Mutating an antibody Fv against a Bacillaceae DUF1659 protein

The starting design was an antibody Fv that sat with both chains against its target, a DUF1659 domain-containing protein from Bacillaceae. All structures and binding outcomes here were computed, and none was measured.

Target sequence: MANELLTSSNLKLVFESGLDEKGNMTFKTKSFGNIKTDVTADQLMSVAQSLASLQQLTLSSVKRTDVSDVLENE

Starting design: VH: EVQLVESGGGLVQPGGSLRLSCATSGYIYNDLSMHWMRQAPGKGLEWVAGIILFIGQTSYADSVKGRFTISVDKSKNTLYLQMNSLRAEDTAVYYCARFFPLNINGENTYTIVWGQGTLVTVSS VL: DIQMTQSPSSLSASVGDRVTITCRASQDVNKMVNWYQQKPGKAPKLLIYYAKYLESGVPSRFSGSGSGTDYTLTISSLQPEDFATYYCQQLDVQHWTFGAGTKVEIK

Predicted starting complex, target first:
Amino acid sequence: MANELLTSSNLKLVFESGLDEKGNMTFKTKSFGNIKTDVTADQLMSVAQSLASLQQLTLSSVKRTDVSDVLENE
Amino acid sequence: EVQLVESGGGLVQPGGSLRLSCATSGYIYNDLSMHWMRQAPGKGLEWVAGIILFIGQTSYADSVKGRFTISVDKSKNTLYLQMNSLRAEDTAVYYCARFFPLNINGENTYTIVWGQGTLVTVSS
Amino acid sequence: DIQMTQSPSSLSASVGDRVTITCRASQDVNKMVNWYQQKPGKAPKLLIYYAKYLESGVPSRFSGSGSGTDYTLTISSLQPEDFATYYCQQLDVQHWTFGAGTKVEIK
């Protein structure tokens, strides 16, 4: 029998950065490593929305990447 | 009204440690981030460290990375700076700051609140 | 890291002069720029935040402008109490950077 232990979480924010010369949307990203592993989706969205508002950018996506150790129960 | 009070400064020998505290009189639940800055005698302002409160991400100036640790105790509304392996060039007045978003007249903006500073002297 | 290049490093001016100080960021900082005044032996005093907003209690002769990478602090008519050192700051959420300062001296 095995379980997972969440050991790290990372946050990636993607913002719209305007149109290129062909009219295609471009994007900027901002990455945050080693965030708290117990951060809720509401908290992540709150930070993302605050940063979008302050920078006057449109938020395109909020992505969370988690890494877990897979461990054997004993 | 939000007020910040730094403490914990003093005279310390090279290689020593100090812990600075920054007590705030209000809830910090609206804060986006909190920071430490410093100013060495006769020098300009330098950012030292920051923490993004909701996600706990910390950042440091290269000059202090690996030696200083920023942290927050939300139950005490207090920001800390643990300073280890202190060097003469760490001699400075250290300031804390709170950064939080605001909406003023329908416009999204922010405010920053600085403390009054605490002196750290690293000298043998 | 975002660098802030502040100019000039010093200037001499007379009471009543118009003074302009500039900061150039190494990348777009989305107007997240503050300006501070500091007198010897005192803590920095916030003058301007978010590139253009005047902090409460700051005289209207101070103004800020700019966007993208180029930002300006203007003192429209210099007063005796305005002789000080001025700093710009960019406020990226992960890393803050100060300009090196501009010392404004009496001519």
């Amino acid at each position: 029998m095995a379980n997972e232990l969440l050991t790290s979480s990372n946050l990636k924010l993607v913002f719209e950065s305007g149109l290129d010369e062909k009219g295609n949307m471009t994007f900027k990203t901002k990455s945050f490593g080693n965030i708290k592993t117990d951060v809720t989706a509401d908290q992540l969205m709150s930070v993302a929305q605050s940063l979008a508002s302050l920078q006057q950018l449109t938020l395109s996506s909020v992505k969370r990447t988690d890494v877990s150790d897979v461990l054997e129960n004993e | 009204e939000v007020q910040l009070v730094e403490s914990g400064g003093g005279l310390v020998q090279p290689g020593g440690s100090l812990r600075l505290s920054c007590a705030t009189s209000g809830y910090i639940y609206n804060d986006l981030s909190m920071h430490w800055m410093r100013q060495a005698p006769g020098k300009g302002l330098e950012w030292v460290a920051g923490i993004i409160l909701f996600i706990g991400q910390t950042s440091y100036a290269d000059s202090v990375k690996g030696r200083f640790t920023i942290s927050v105790d939300k139950s005490k509304n207090t920001l800390y700076l643990q300073m280890n392996s202190l060097r003469a060039e760490d001699t400075a007045v250290y300031y804390c700051a709170r950064f939080f978003p605001l909406n003023i007249n329908g416009e999204n903006t922010y405010t920053i609140v600085w403390g009054q500073g605490t002196l750290v002297t690293v000298s043998s | 890291d975002i660098q802030m290049t502040q100019s000039p490093s010093s200037l001499s001016a007379s009471v009543g002069d118009r003074v302009t100080i500039t900061c150039r960021a190494s990348q777009d900082v989305n107007k997240m720029v503050n300006w501070y005044q500091q007198k010897p032996g005192k803590a920095p005093k916030l003058l301007i935040y978010y590139a253009k907003y005047l902090e409460s209690g700051v005289p209207s002769r101070f103004s800020g402008s700019g966007s993208g990478t180029d930002y300006t602090l203007t003192i429209s008519s210099l007063q005796p109490e305005d002789f000080a050192t001025y700093y710009c700051q960019q406020l990226d959420v992960q890393h803050w950077t100060f300009g090196a300062g501009t010392k404004v001296e009496i001519k």

Numbering runs sequentially along each chain and follows no antibody scheme. Binder residues are marked heavy or light, and all others belong to the target.

Heavy Ile52, Ile55 and Gln57 in CDR-H2 joined light Val93 and Gln94 in CDR-L3 around Phe32, on a target strand. Heavy Phe99, heavy Tyr110 and light Met32 gathered around Leu54, on a target helix. Light Asp92 formed a salt bridge with target Lys30.

Round 1 tested heavy Gly56→Val in CDR-H2, and predicted binding was greatly weakened relative to the starting design. Glycine had only grazed target Lys36, whereas valine lay against it, and heavy Gln57 gained a hydrogen bond to the target's Gly33 backbone. These added contacts did not explain the loss. The loop may have had trouble accommodating a branched side chain.

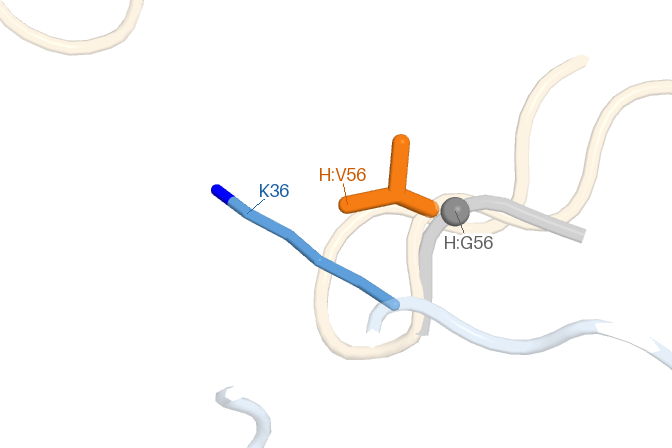
Heavy Gly56→Val beside target Lys36, with the old residue in gray, the new one in orange and the target in blue. The close-ups each come from a single predicted structure, whose polar contacts are dashed; the description keeps to bonds found in a majority of the models.

In round 2, heavy Asn108→Val in CDR-H3 had little effect on predicted binding and was not kept. Asparagine had hydrogen-bonded to target Ser53. Valine gave up that bond but touched both Ser53 and Leu54, while heavy Pro101 also settled against target Leu54. Nonpolar contact may have made up for the polar one.

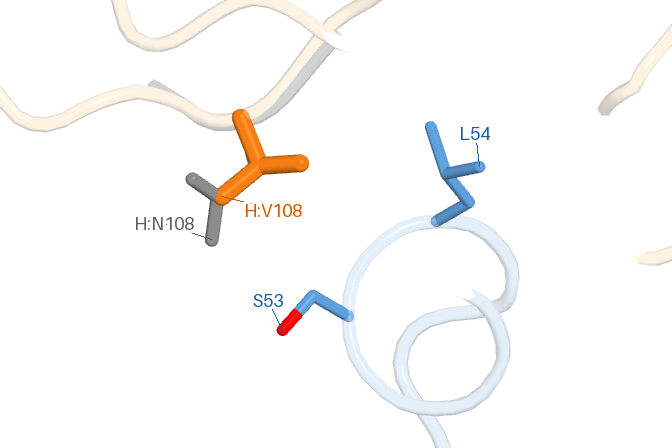
Heavy Asn108→Val with target Ser53 and Leu54.

Round 3 made heavy Pro101→Asp in CDR-H3, and versus the starting design this variant was predicted to be a far weaker binder. Proline had made only slight contact with target Ser50. With aspartate, the complex could not be placed reliably, so there were no new contacts to interpret. A charge close to the hydrophobic patch at target Leu54 was a plausible cause.

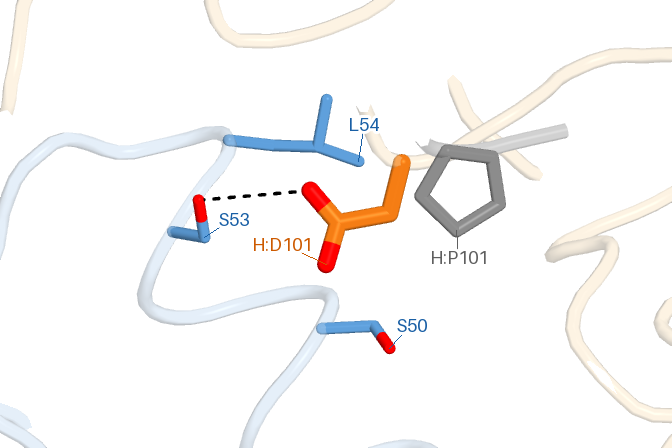
Heavy Pro101→Asp with target Ser50, Ser53 and Leu54.

In the heavy Tyr110→Trp variant of round 4, modelled recognition of the target was poorer. Either ring at this CDR-H3 position rested on target Leu54, but the neighbouring contacts changed. Light Asn30 left target Gln55, and light Tyr50 lost its hydrogen bond to the target's Leu54 backbone while gaining contact with Gln56. The larger ring may have disturbed the seating of the light chain.

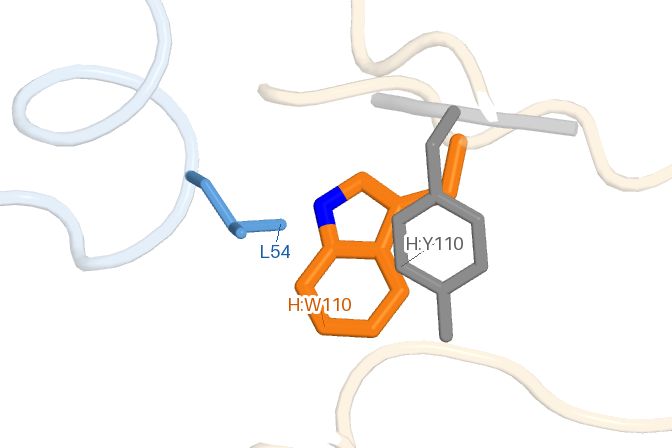
Heavy Tyr110→Trp beside target Leu54.

Round 5 tested heavy Phe99→Leu in CDR-H3, and the prediction was weaker binding than the starting design, still the best design so far. Phenylalanine had pressed against target Leu54, which leucine hardly reached. Elsewhere, hydrogen bonds formed to target Gln55 and Gln56, while the one from light Tyr50 to target Leu54 disappeared. The smaller side chain probably left this patch underfilled.

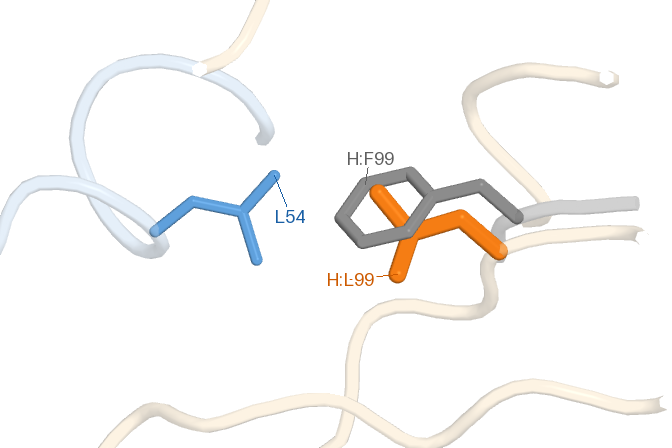
Heavy Phe99→Leu beside target Leu54.

In round 6, heavy Phe54→Val in CDR-H2 improved predicted binding, and the variant became the best design so far. Phenylalanine had lain across Ser46 and Val47 of the target helix. Valine kept the Val47 contact and exchanged Ser46 for Gln43, and light Val93 gained contact with target Lys30. A compact hydrophobic group seemed to fit this helical face better than a ring.

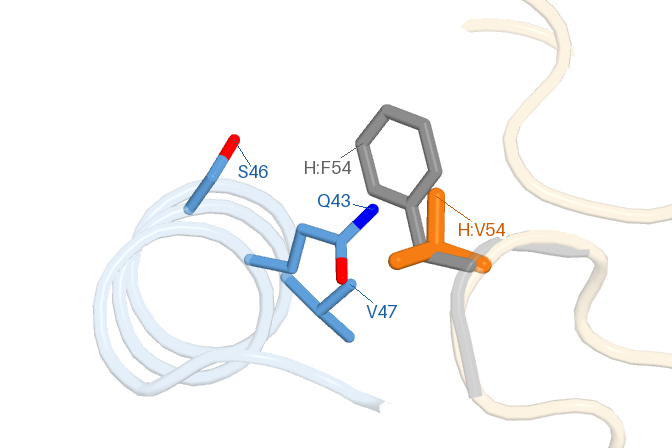
Heavy Phe54→Val with target Gln43, Ser46 and Val47.

Round 7 added heavy Ile55→Pro, which was expected to be a much weaker binder than the best design so far. Isoleucine had nestled against target Phe32 and Ile35 and made a backbone-to-backbone hydrogen bond with Lys36. The proline variant gave no dependable binding arrangement. Proline has less reach, lacks a backbone NH and restricts loop shape, any of which could have spoiled this attachment.

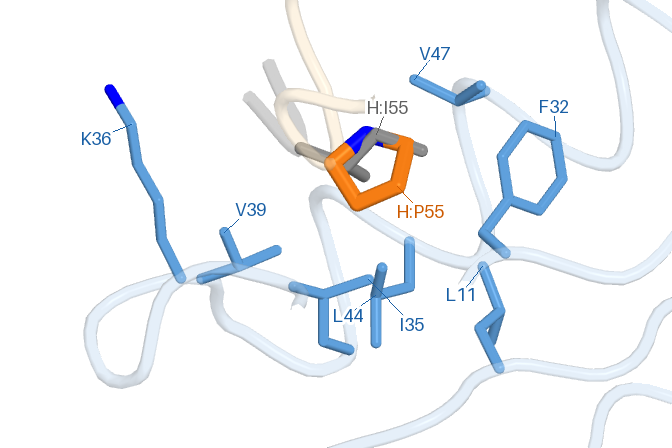
Heavy Ile55→Pro among target residues including Phe32, Ile35, Lys36 and Val39.

In the light Val93→Asp variant of round 8, computed recognition of the target was far poorer. Valine in CDR-L3 had touched target Lys30, Phe32 and Leu51, whereas aspartate found no consistent partner. Heavy Ile55 also shifted from target Phe32 toward Val39 and Val47. Even with a lysine nearby, this largely nonpolar site appeared unable to repay the cost of stripping water from a carboxylate.

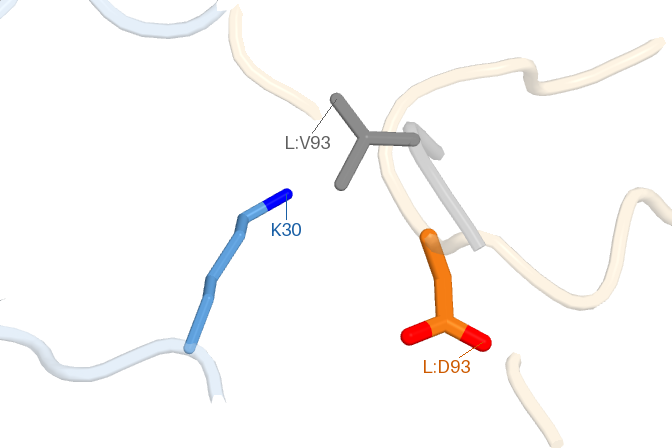
Light Val93→Asp near target Lys30, with the old binder overlaid on the new pose.

Round 9 tested heavy Gln57→Trp in CDR-H2, and predicted binding improved relative to the best design so far. Glutamine had contacted target Phe32 and Ile35. Tryptophan kept both, extended over Gly33 and hydrogen-bonded to its backbone, while light Gln94 gained contact with target Lys30. A broad aromatic face probably covered the end of this strand better. The mutation was carried forward alongside heavy Val54.

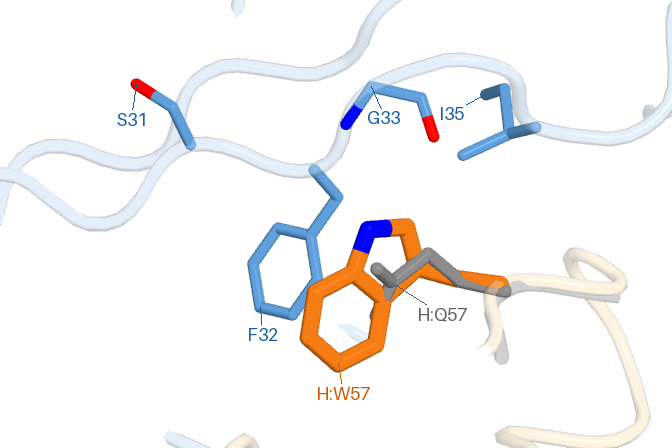
Heavy Gln57→Trp with target Ser31, Phe32, Gly33 and Ile35.

In round 10, heavy Pro101→Val had no clear effect on modelled binding and was set aside. In the best design so far, proline rested on target Leu54, and valine did the same. The proline ring itself therefore seemed dispensable.

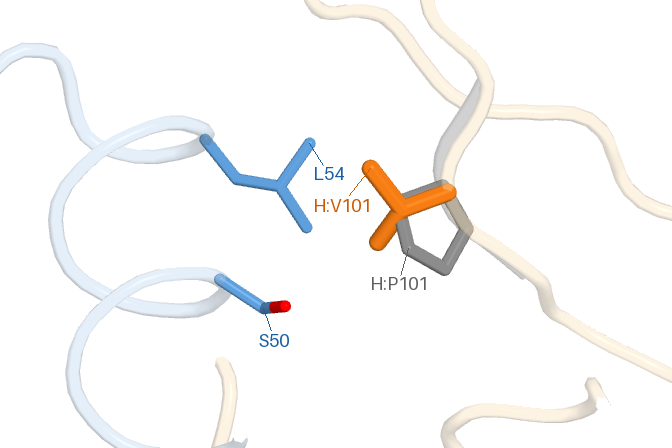
Heavy Pro101→Val with target Ser50 and Leu54.

Round 11 made light Tyr50→Phe in CDR-L2, a variant predicted to bind about as well as the best design so far, which stayed in place. Removing the hydroxyl removed the hydrogen bond to the target's Leu54 backbone, and the ring leaned on Gln56 instead. Heavy Pro101 also lost touch with target Leu54. Either the bond contributed little or the new contact offset it.

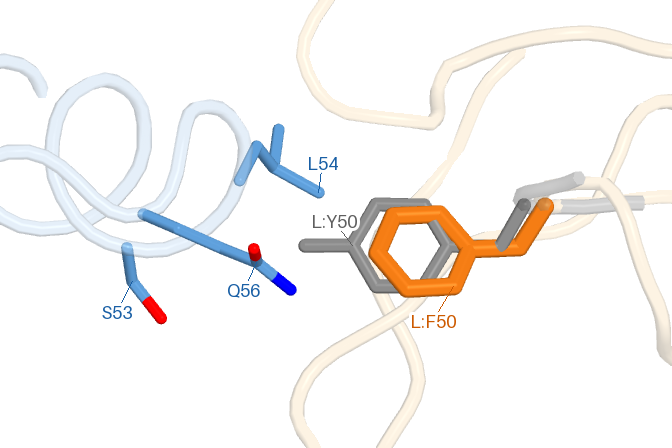
Light Tyr50→Phe with target Ser53, Leu54 and Gln56.

In the heavy Gly56→Ser variant of round 12, predicted recognition was intact but no better, so glycine stayed. Glycine had brushed target Asn34 and Lys36, while serine made fuller contact with Lys36. Valine had reached the same lysine and fared much worse, which suggested a limit on bulk or branching, although it had been tested in an earlier design.

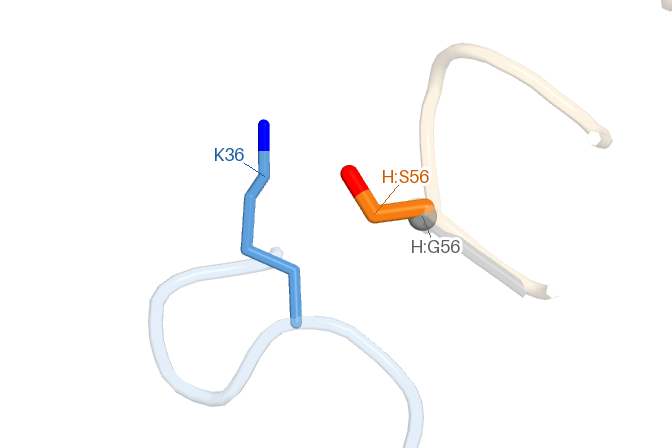
Heavy Gly56→Ser beside target Lys36.

Round 13 tested heavy Trp57→Tyr, and computed binding was essentially unchanged relative to the best design so far. Tyrosine stayed on target Phe32 but lost Gly33, Ile35 and the backbone hydrogen bond. Light Gln94 lost its contact with target Lys30, and light Asn30 gained a hydrogen bond to target Lys28. An aromatic ring against target Phe32 thus looked like the useful shared feature. Tryptophan was retained.

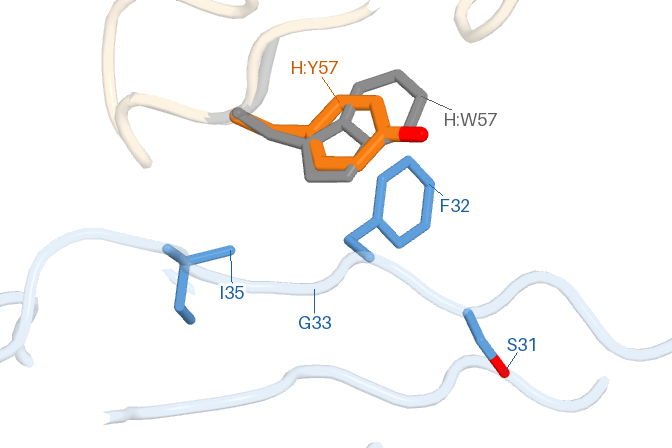
Heavy Trp57→Tyr with target Ser31, Phe32, Gly33 and Ile35.

In round 14, light Asn30→Ser in CDR-L1 made no appreciable difference to predicted binding and was not adopted. Both residues touched target Gln55, and serine added a hydrogen bond to its backbone. Such a bond may merely have replaced one with water.

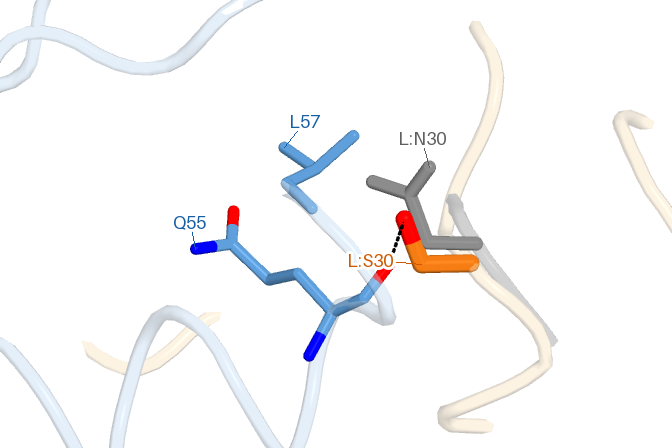
Light Asn30→Ser with target Gln55 and Leu57.

Round 15 made heavy Pro101→Ser, and versus the best design so far it was modelled as a roughly equal binder, so proline stayed. Serine kept the contact with target Leu54. With both valine and polar serine tolerated, charge became the likelier explanation for the aspartate result.

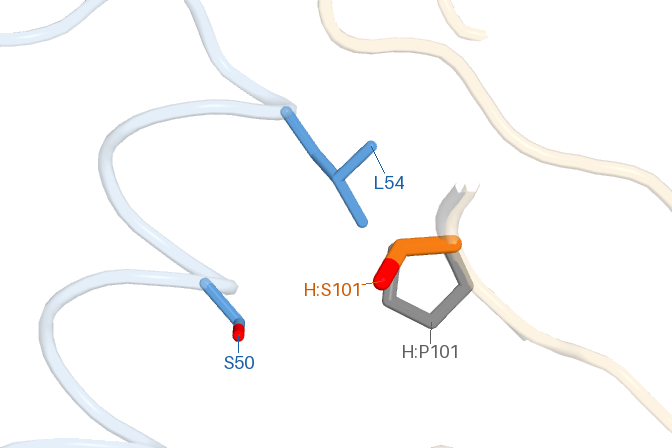
Heavy Pro101→Ser with target Ser50 and Leu54.

The best design overall carried heavy Phe54→Val and heavy Gln57→Trp. It was predicted to bind far better than the starting design, and its interface was modelled with confidence.

Final design: VH: EVQLVESGGGLVQPGGSLRLSCATSGYIYNDLSMHWMRQAPGKGLEWVAGIILVIGWTSYADSVKGRFTISVDKSKNTLYLQMNSLRAEDTAVYYCARFFPLNINGENTYTIVWGQGTLVTVSS VL: DIQMTQSPSSLSASVGDRVTITCRASQDVNKMVNWYQQKPGKAPKLLIYYAKYLESGVPSRFSGSGSGTDYTLTISSLQPEDFATYYCQQLDVQHWTFGAGTKVEIK

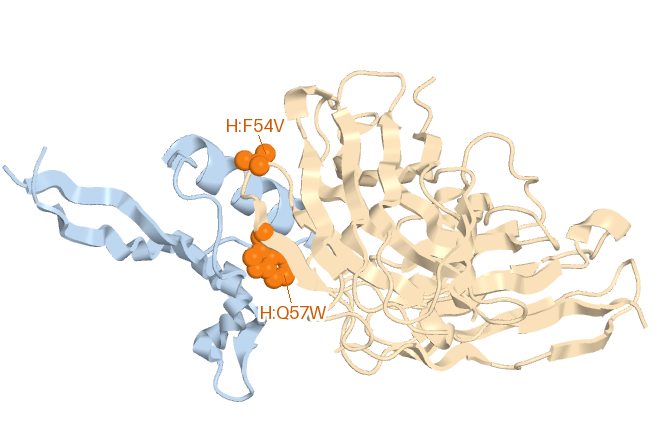
The final complex, with the target in pale blue, the binder in pale orange and heavy Val54 and Trp57 as orange spheres.

Taken together, the predictions favored a binder that covered the hydrophobic patches at target Phe32 and Leu54. Around Phe32, they favored an aromatic residue at heavy 57, valine at light 93, and isoleucine at heavy 55 with its backbone bonded to target Lys36. Against target Gln43 and Val47, compact valine suited heavy 54. Around target Leu54, heavy Phe99 was preferred to the smaller leucine, and heavy Tyr110 to the larger tryptophan.

Individual hydrogen bonds at heavy 108, light 30 and light 50 appeared to matter less, and heavy 101 accepted small uncharged residues. The predictions argued most strongly against aspartate at heavy 101 or light 93, proline at heavy 55, and branched valine at heavy 56, where glycine or serine fitted.